# Reading mutations in a nanobody against a (2Fe-2S)-binding protein

## The starting design

The starting design is a nanobody (VHH) that sits against a mostly loop-built surface of a (2Fe-2S)-binding protein from the Terrabacteria group. All structures and binding effects here come from computation, not experiment.

Target: MPGQPQEYHVGHISEFPANSHKVVKVAGRSIGIFHIKGQWYGLPNICPHQLGPLCEARELTGTIVATKETNWQRQWAYEGEVVRCPWHGLEFHVPTGQCLALPGIRLRCYKVIIDGEQVRVRL

Starting nanobody: EVQLQASGGGLVQAGGSLRLSCAASRSAPGILISGWYRQAPGKQRELVASIISSGATYYPDSVKGRFAISRDNAENTVYLQMNSLKPEDTAVYYCNTADRGGRQFWGQGTQVTVSS

Predicted starting complex, target first:
Amino acid sequence: MPGQPQEYHVGHISEFPANSHKVVKVAGRSIGIFHIKGQWYGLPNICPHQLGPLCEARELTGTIVATKETNWQRQWAYEGEVVRCPWHGLEFHVPTGQCLALPGIRLRCYKVIIDGEQVRVRL
Amino acid sequence: EVQLQASGGGLVQAGGSLRLSCAASRSAPGILISGWYRQAPGKQRELVASIISSGATYYPDSVKGRFAISRDNAENTVYLQMNSLKPEDTAVYYCNTADRGGRQFWGQGTQVTVSS
């Protein structure tokens, strides 16, 4: 079949409370669904370190950054938006899929769609 | 659908070398990591080498310095060079590739047997 995106039902909205995340399996993929700060994100449940289960982390956190925008001063950033792989602690920014320690590594983000009380993910 | 074919196994005496190949049936866009795993009878499958998209490699202590993973993107093939083989390296070896979207592809195993 042509490679058109597909939307899959992953649960009722009540299964995804505010400020929570959980892993779902859809179309042979393991995907973390994040409901944080009023927004919805999908991230693959995979860490490049030994294929660890990235999105099975219990809590989200922030991280320390030093960027051009902070004049290279250390600042706490992304509070509640960082998932840390439970195996070896590699950190990913959930909204973007960006690995924070490895700039060349970015996971694909899956679009999460709220249709009434249904949560769907676009693959 | 991407399929992986692992090959290059066989019987070798201790101290010898083998080179395993893992060929993909077609190019796989967005590769995040490729790796080699092994499973001996009665044991859990264990990672022996991995290479991420940036080219960085990882090896557990049991094989570090003896095994080397590499990738040929033009041939859609990942290699495992195994040197200084020991009887405890005897196992079925499997290759794996995962993409940035979390899809995983596993090859069929190839038997490596190291005799004393």
């Amino acid at each position: 079949m042509p490679g058109q995106p597909q939307e899959y039902h992953v649960g009722h909205i009540s299964e995804f409370p505010a400020n929570s995340h959980k892993v779902v399996k859809v179309a042979g993929r393991s995907i973390g669904i994040f409901h944080i700060k009023g927004q919805w994100y999908g991230l693959p449940n995979i860490c490049p370190h030994q294929l660890g289960p990235l999105c099975e982390a219990r809590e989200l956190t922030g991280t320390i950054v030093a960027t051009k925008e902070t004049n290279w001063q250390r600042q706490w950033a992304y509070e509640g938006e960082v998932v840390r792989c439970p195996w070896h602690g590699l950190e990913f920014h959930v909204p973007t899929g960006q690995c924070l320690a490895l700039p060349g590594i970015r996971l694909r983000c899956y679009k999460v769609i709220i249709d009434g009380e249904q949560v769907r993910v676009r693959l | 659908e991407v399929q992986l074919q692992a090959s290059g196994g066989g019987l070798v005496q201790a101290g010898g070398s083998l080179r395993l190949s893992c060929a993909a049936s077609r190019s796989a866009p967005g590769i995040l990591i490729s790796g080699w795993y092994r499973q001996a009878p009665g044991k859990q499958r264990e990672l022996v080498a991995s290479i991420i998209s940036s080219g960085a490699t990882y090896y557990p202590d049991s094989v570090k310095g003896r095994f080397a993973i590499s990738r040929d993107n033009a041939e859609n093939t990942v290699y495992l060079q195994m040197n200084s083989l020991k009887p405890e390296d005897t196992a079925v070896y499997y290759c794996n590739t995962a993409d940035r979207g979390g899809r995983q592809f596993w090859g069929q195993g190839t038997q490596v047997t190291v005799s004393s």

Numbering runs sequentially along each chain, without an antibody scheme.

In CDR1, the binder's L32 nestles against target P48, I105 and L107, while I33 also meets P48. Framework residues Y37 and L47 rest on target L51 and Q50, respectively, and Y58 in CDR2 hydrogen-bonds to Q50. In CDR3, R100 and G101 hydrogen-bond to target R106, R108 and Y110, Q104 touches target I46, and R103 lies near the like-charged target R29.

Each candidate carries one binder mutation and is compared with the reference, the best design so far.

## S53N

Q: Is the predicted effect of S53N on affinity positive, negative, or null?

A: Negative. S53 in CDR2 only grazes target I105. With the larger asparagine, the model cannot place the binder reliably, so no contacts explain the decline. Serine stays.

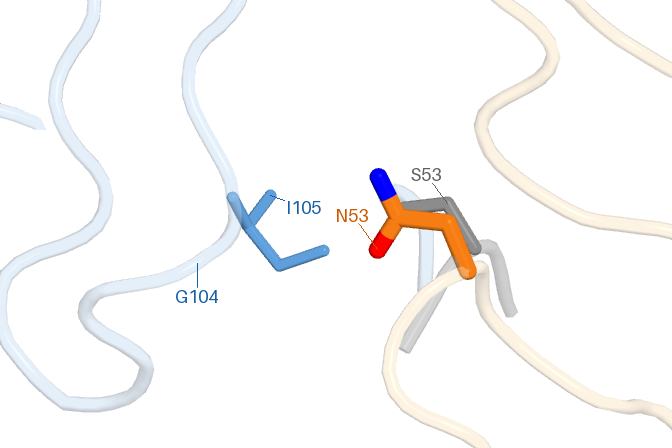
Binder mutation S53N beside target G104 and I105, with the old side chain gray, the new one orange and target residues blue. In every panel, a dashed line is a polar contact in that particular model; only those that persist from model to model count as bonds in the text.

## S54T

Q: Weaker or stronger in the model: the binder with S54T?

A: Stronger. S54 in CDR2 hardly reaches target I105, whereas threonine settles against it. The added methyl group probably gives this hydrophobic residue a better partner. S54T enters the reference.

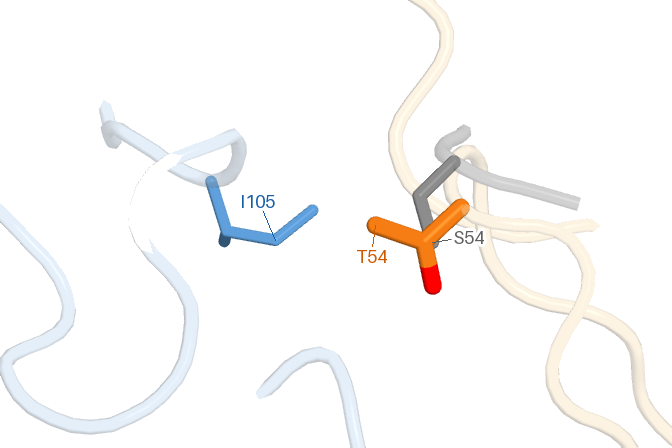
Binder mutation S54T with target I105.

## G101D

Q: Is the G101D variant predicted to be a weaker or stronger partner for the target?

A: Much weaker, it appears. The backbone of G101 hydrogen-bonds to target Y110, but aspartate leaves the complex without a dependable arrangement. This part of CDR3 may need glycine's small size or flexibility, and glycine is retained.

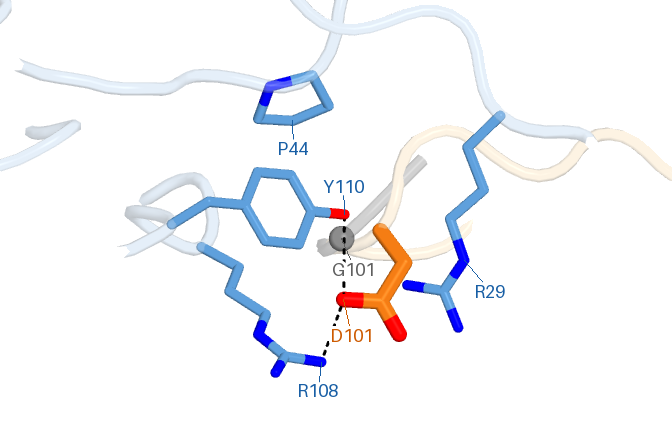
Binder mutation G101D near target R29, P44, R108 and Y110.

## I33V

Q: For modelled binding, is the I33V variant an upgrade or a downgrade?

A: A large upgrade. In the reference, I33 in CDR1 touches target P48 and L51. Valine, one carbon smaller, keeps only P48. Lost contact does not itself explain a gain, but the shorter side chain may let the surrounding surfaces fit together better. I33V joins S54T in the reference.

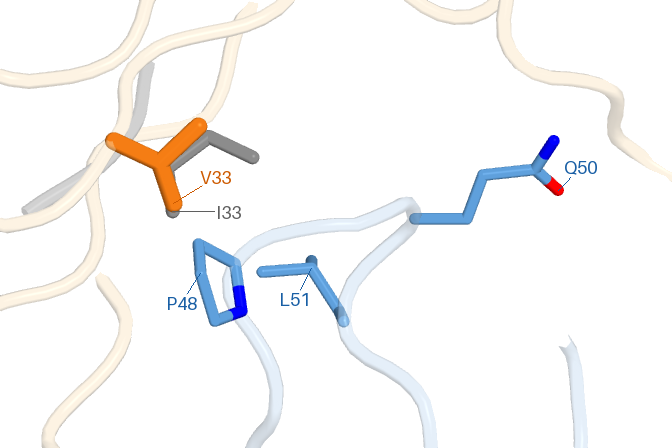
Binder mutation I33V with target P48, Q50 and L51.

## S53N, with V33 and T54 present

Q: Tell me whether S53N is expected to gain or lose affinity in this background.

A: It loses affinity. Serine skims target G104 and I105, while asparagine hydrogen-bonds to the G104 backbone. Elsewhere, however, binder Y37 loses touch with target L51. The longer side chain may shift the binder at a cost the new bond cannot repay. The reference keeps S53.

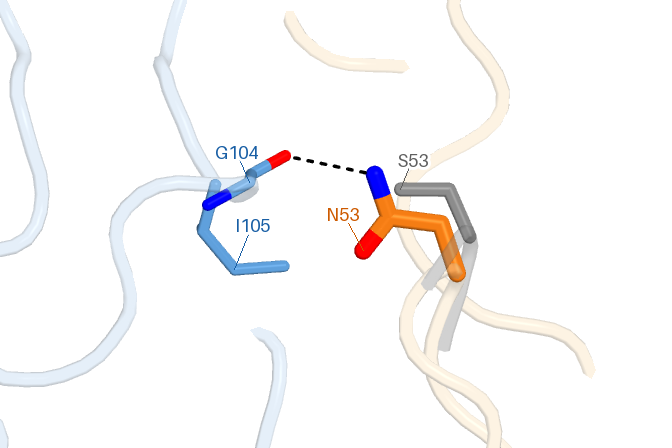
Binder mutation S53N next to target G104 and I105.

## G101Y

Q: Comment on whether G101Y favours or disfavours predicted binding.

A: It strongly disfavours binding. Glycine offers its backbone to target Y110, but with tyrosine no trustworthy binding geometry emerges. As with aspartate, adding a side chain may disturb the loop. G101 remains.

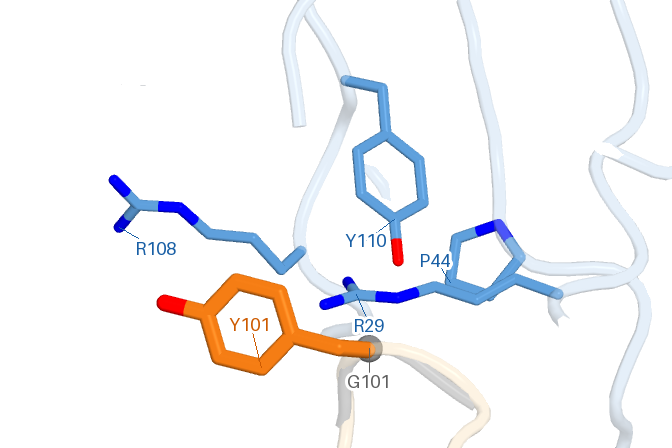
Binder mutation G101Y among target R29, P44, R108 and Y110.

## G102V

Q: Is the computed effect of G102V on affinity positive, negative, or null?

A: Strongly negative. G102 in CDR3 just brushes target P44 and I46, and the valine candidate's placement is uncertain. A branched side chain may crowd the target or restrict the loop's shape, so light contact need not mean spare room. The mutation is dropped.

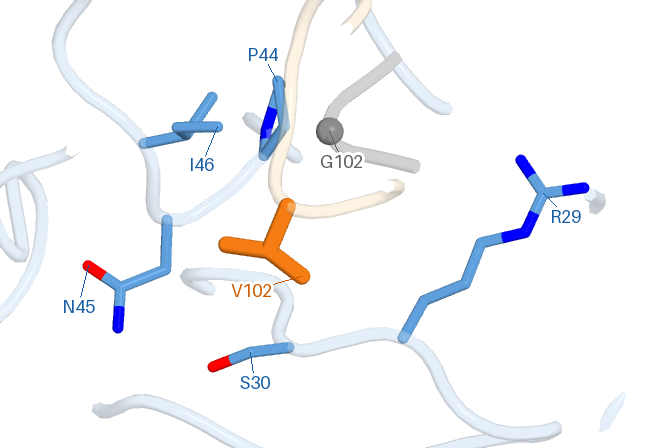
Binder mutation G102V laid onto the earlier design's pose, with target R29, S30, P44, N45 and I46.

## I52L

Q: Weaker or stronger, by prediction: the binder with I52L?

A: Stronger. I52 in CDR2 leans on target I105, and leucine reaches both I105 and P48. It has the same size but branches farther from the backbone, which plausibly suits this nonpolar patch. The reference now carries I33V/I52L/S54T.

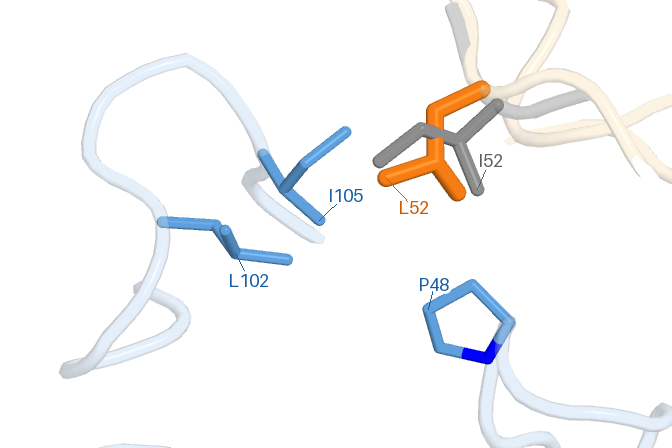
Binder mutation I52L with target P48, L102 and I105.

## G101D, with V33, L52 and T54 present

Q: In this background, is the G101D variant a weaker or stronger partner in the model?

A: Weaker, it appears. Aspartate preserves the backbone hydrogen bond to target Y110 and lies against target R108, forming a salt bridge. Yet binder L52 parts from target P48, and binder R100 from target L107. The charge pair seems to come at the expense of the wider fit, so glycine stays.

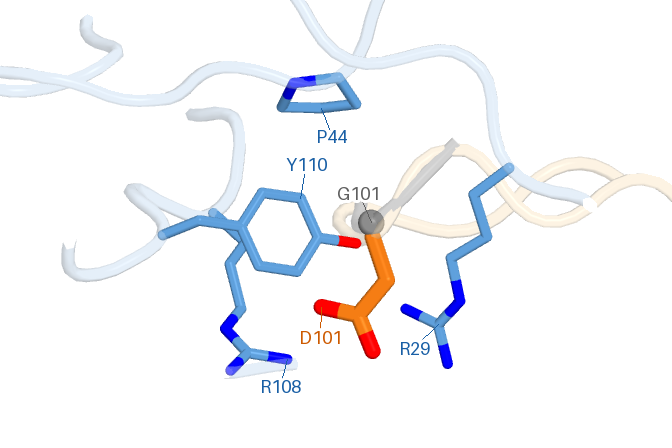
Binder mutation G101D alongside target R29, P44, R108 and Y110.

## L32N

Q: For predicted binding, is the L32N variant an upgrade or a downgrade?

A: A large downgrade. L32 in CDR1 fits against target P48, I105 and L107, all nonpolar. With asparagine, the model finds no convincing complex. A polar amide is probably a poor substitute on this surface, and leucine is kept.

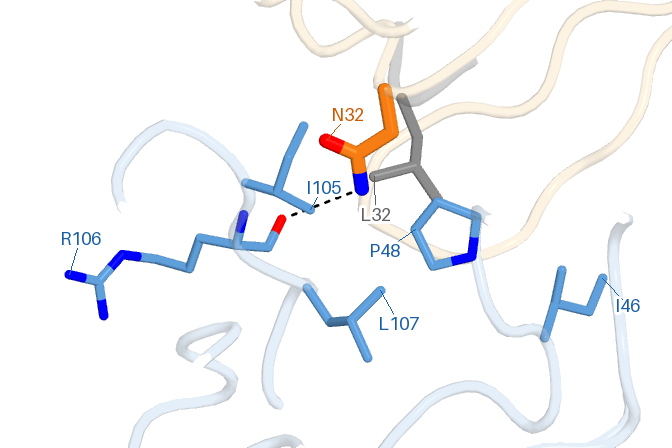
Binder mutation L32N with target I46, P48, I105, R106 and L107.

## L32S

Q: Tell me whether the L32S variant gains or loses computed affinity.

A: It loses a great deal. Serine is too short and polar to mimic leucine against target P48, I105 and L107, and the binder's position again becomes uncertain. Both replacements point to L32 as a hydrophobic anchor. The reference is unchanged.

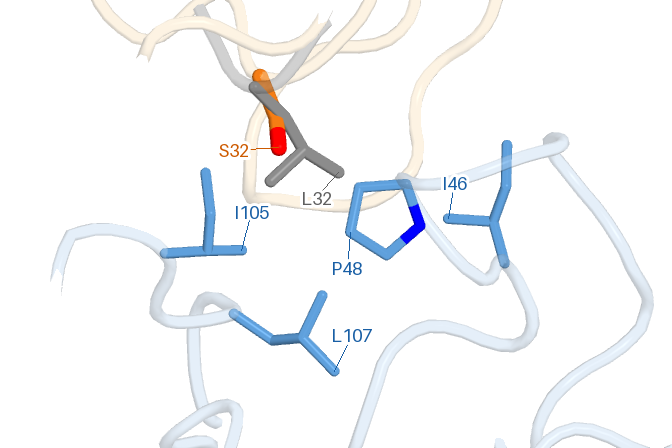
Binder mutation L32S near target I46, P48, I105 and L107.

## R100N

Q: Comment on whether R100N favours or disfavours modelled binding.

A: It does neither. R100 in CDR3 hydrogen-bonds to the target R106 backbone, touches L107 and pairs backbone to backbone with R108. Asparagine retains only the R108 pairing, suggesting that arginine's other contacts are dispensable. With no clear gain, R100 stays.

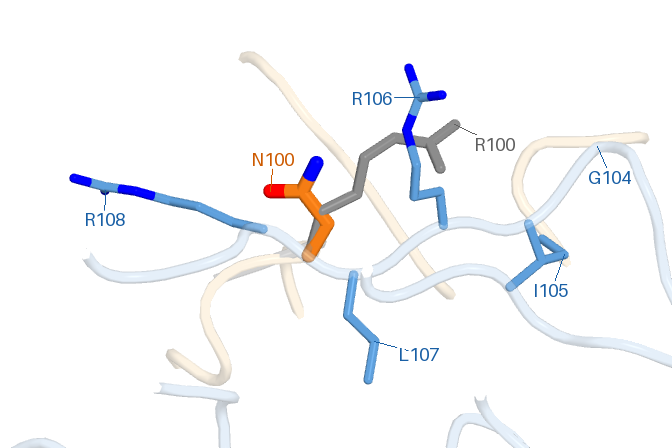
Binder mutation R100N along target G104, I105, R106, L107 and R108.

## R100F

Q: Is the expected effect of R100F on affinity positive, negative, or null?

A: Strongly negative. Phenylalanine keeps the backbone pairing with target R108 but trades the R106 hydrogen bond and L107 contact for packing against I105 and R106. Binder L52 also loses target P48. Since asparagine is tolerated, the likely problem is the bulky ring rather than the missing arginine. This candidate is set aside.

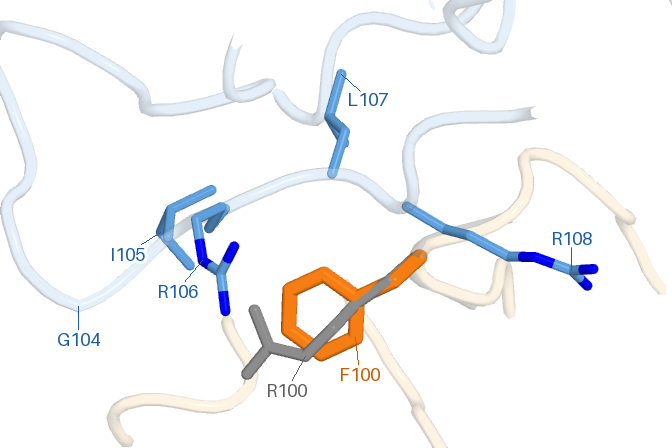
Binder mutation R100F beside target G104, I105, R106, L107 and R108.

## V33M

Q: Weaker or stronger, as computed: the binder with V33M?

A: Weaker. Valine touches target P48, and methionine extends to L51 as well, just as isoleucine does. Both larger residues fare worse than valine, which suggests that compactness matters more here than reach. V33 remains.

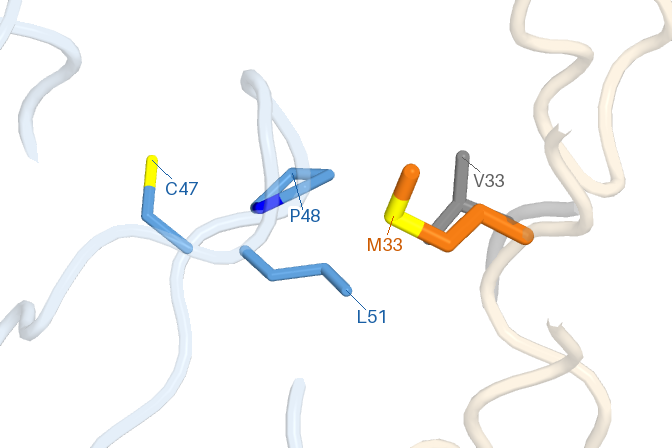
Binder mutation V33M with target C47, P48 and L51.

## L52F

Q: Is the L52F variant expected to be a weaker or stronger partner for the target?

A: Weaker, it appears. Like leucine, phenylalanine contacts target P48 and I105, but binder L32 no longer reaches I105. The ring may crowd its neighbour off a shared surface. The reference keeps leucine.

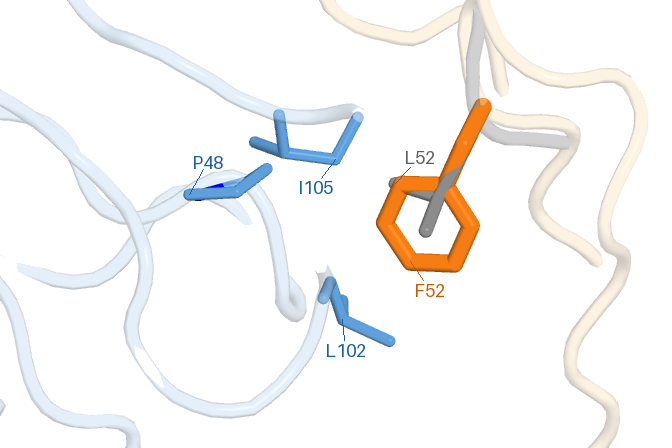
Binder mutation L52F near target P48, L102 and I105.

## Y58R

Q: For computed binding, is the Y58R variant an upgrade or a downgrade?

A: Neither; a sideways move. In the current reference, Y58 in CDR2 rests against target H49. Arginine keeps that contact and adds a hydrogen bond to H49, which may do little more than replace bonds to water. Tyrosine stays.

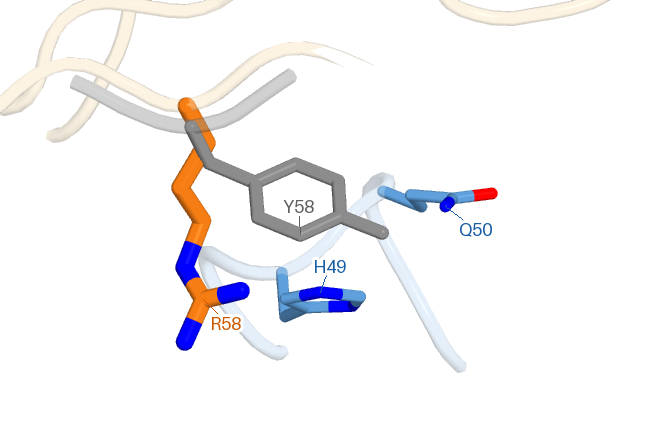
Binder mutation Y58R with target H49 and Q50.

## What this target wants from a binder

The best design carries I33V/I52L/S54T. Its predicted binding is far better than that of the start, and its interface is modelled with confidence.

Final nanobody: EVQLQASGGGLVQAGGSLRLSCAASRSAPGILVSGWYRQAPGKQRELVASILSTGATYYPDSVKGRFAISRDNAENTVYLQMNSLKPEDTAVYYCNTADRGGRQFWGQGTQVTVSS

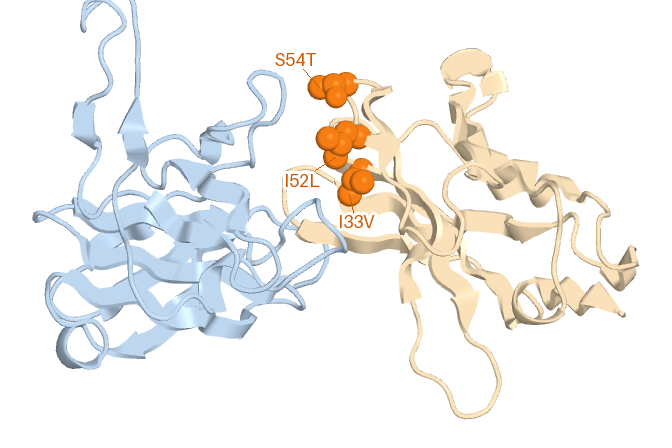
The whole final complex, with the target pale blue, the binder pale orange and side chains that differ from the start as orange spheres.

The predictions favour well-fitted aliphatic side chains on the patch formed by target P48, I105 and L107. Binder L32 spans that patch, a compact V33 meets P48, L52 bridges P48 and I105, and T54 covers G104 and I105. Around it, binder Y37 and W106 contact target L51, and binder L47 contacts Q50, though these framework positions are untested.

In CDR3, the predictions favour keeping glycine at 101 and 102, along with the backbone hydrogen bonds from binder 100 and 101 to target R108 and Y110. Position 100 accepts arginine or asparagine, and position 58 in CDR2 accepts tyrosine or arginine.

They argue against polar residues at 32, side chains larger than valine at 33, phenylalanine at 52 or 100, and asparagine in place of S53. On this surface, a new hydrogen bond or salt bridge is not expected to help if it disturbs the packing elsewhere.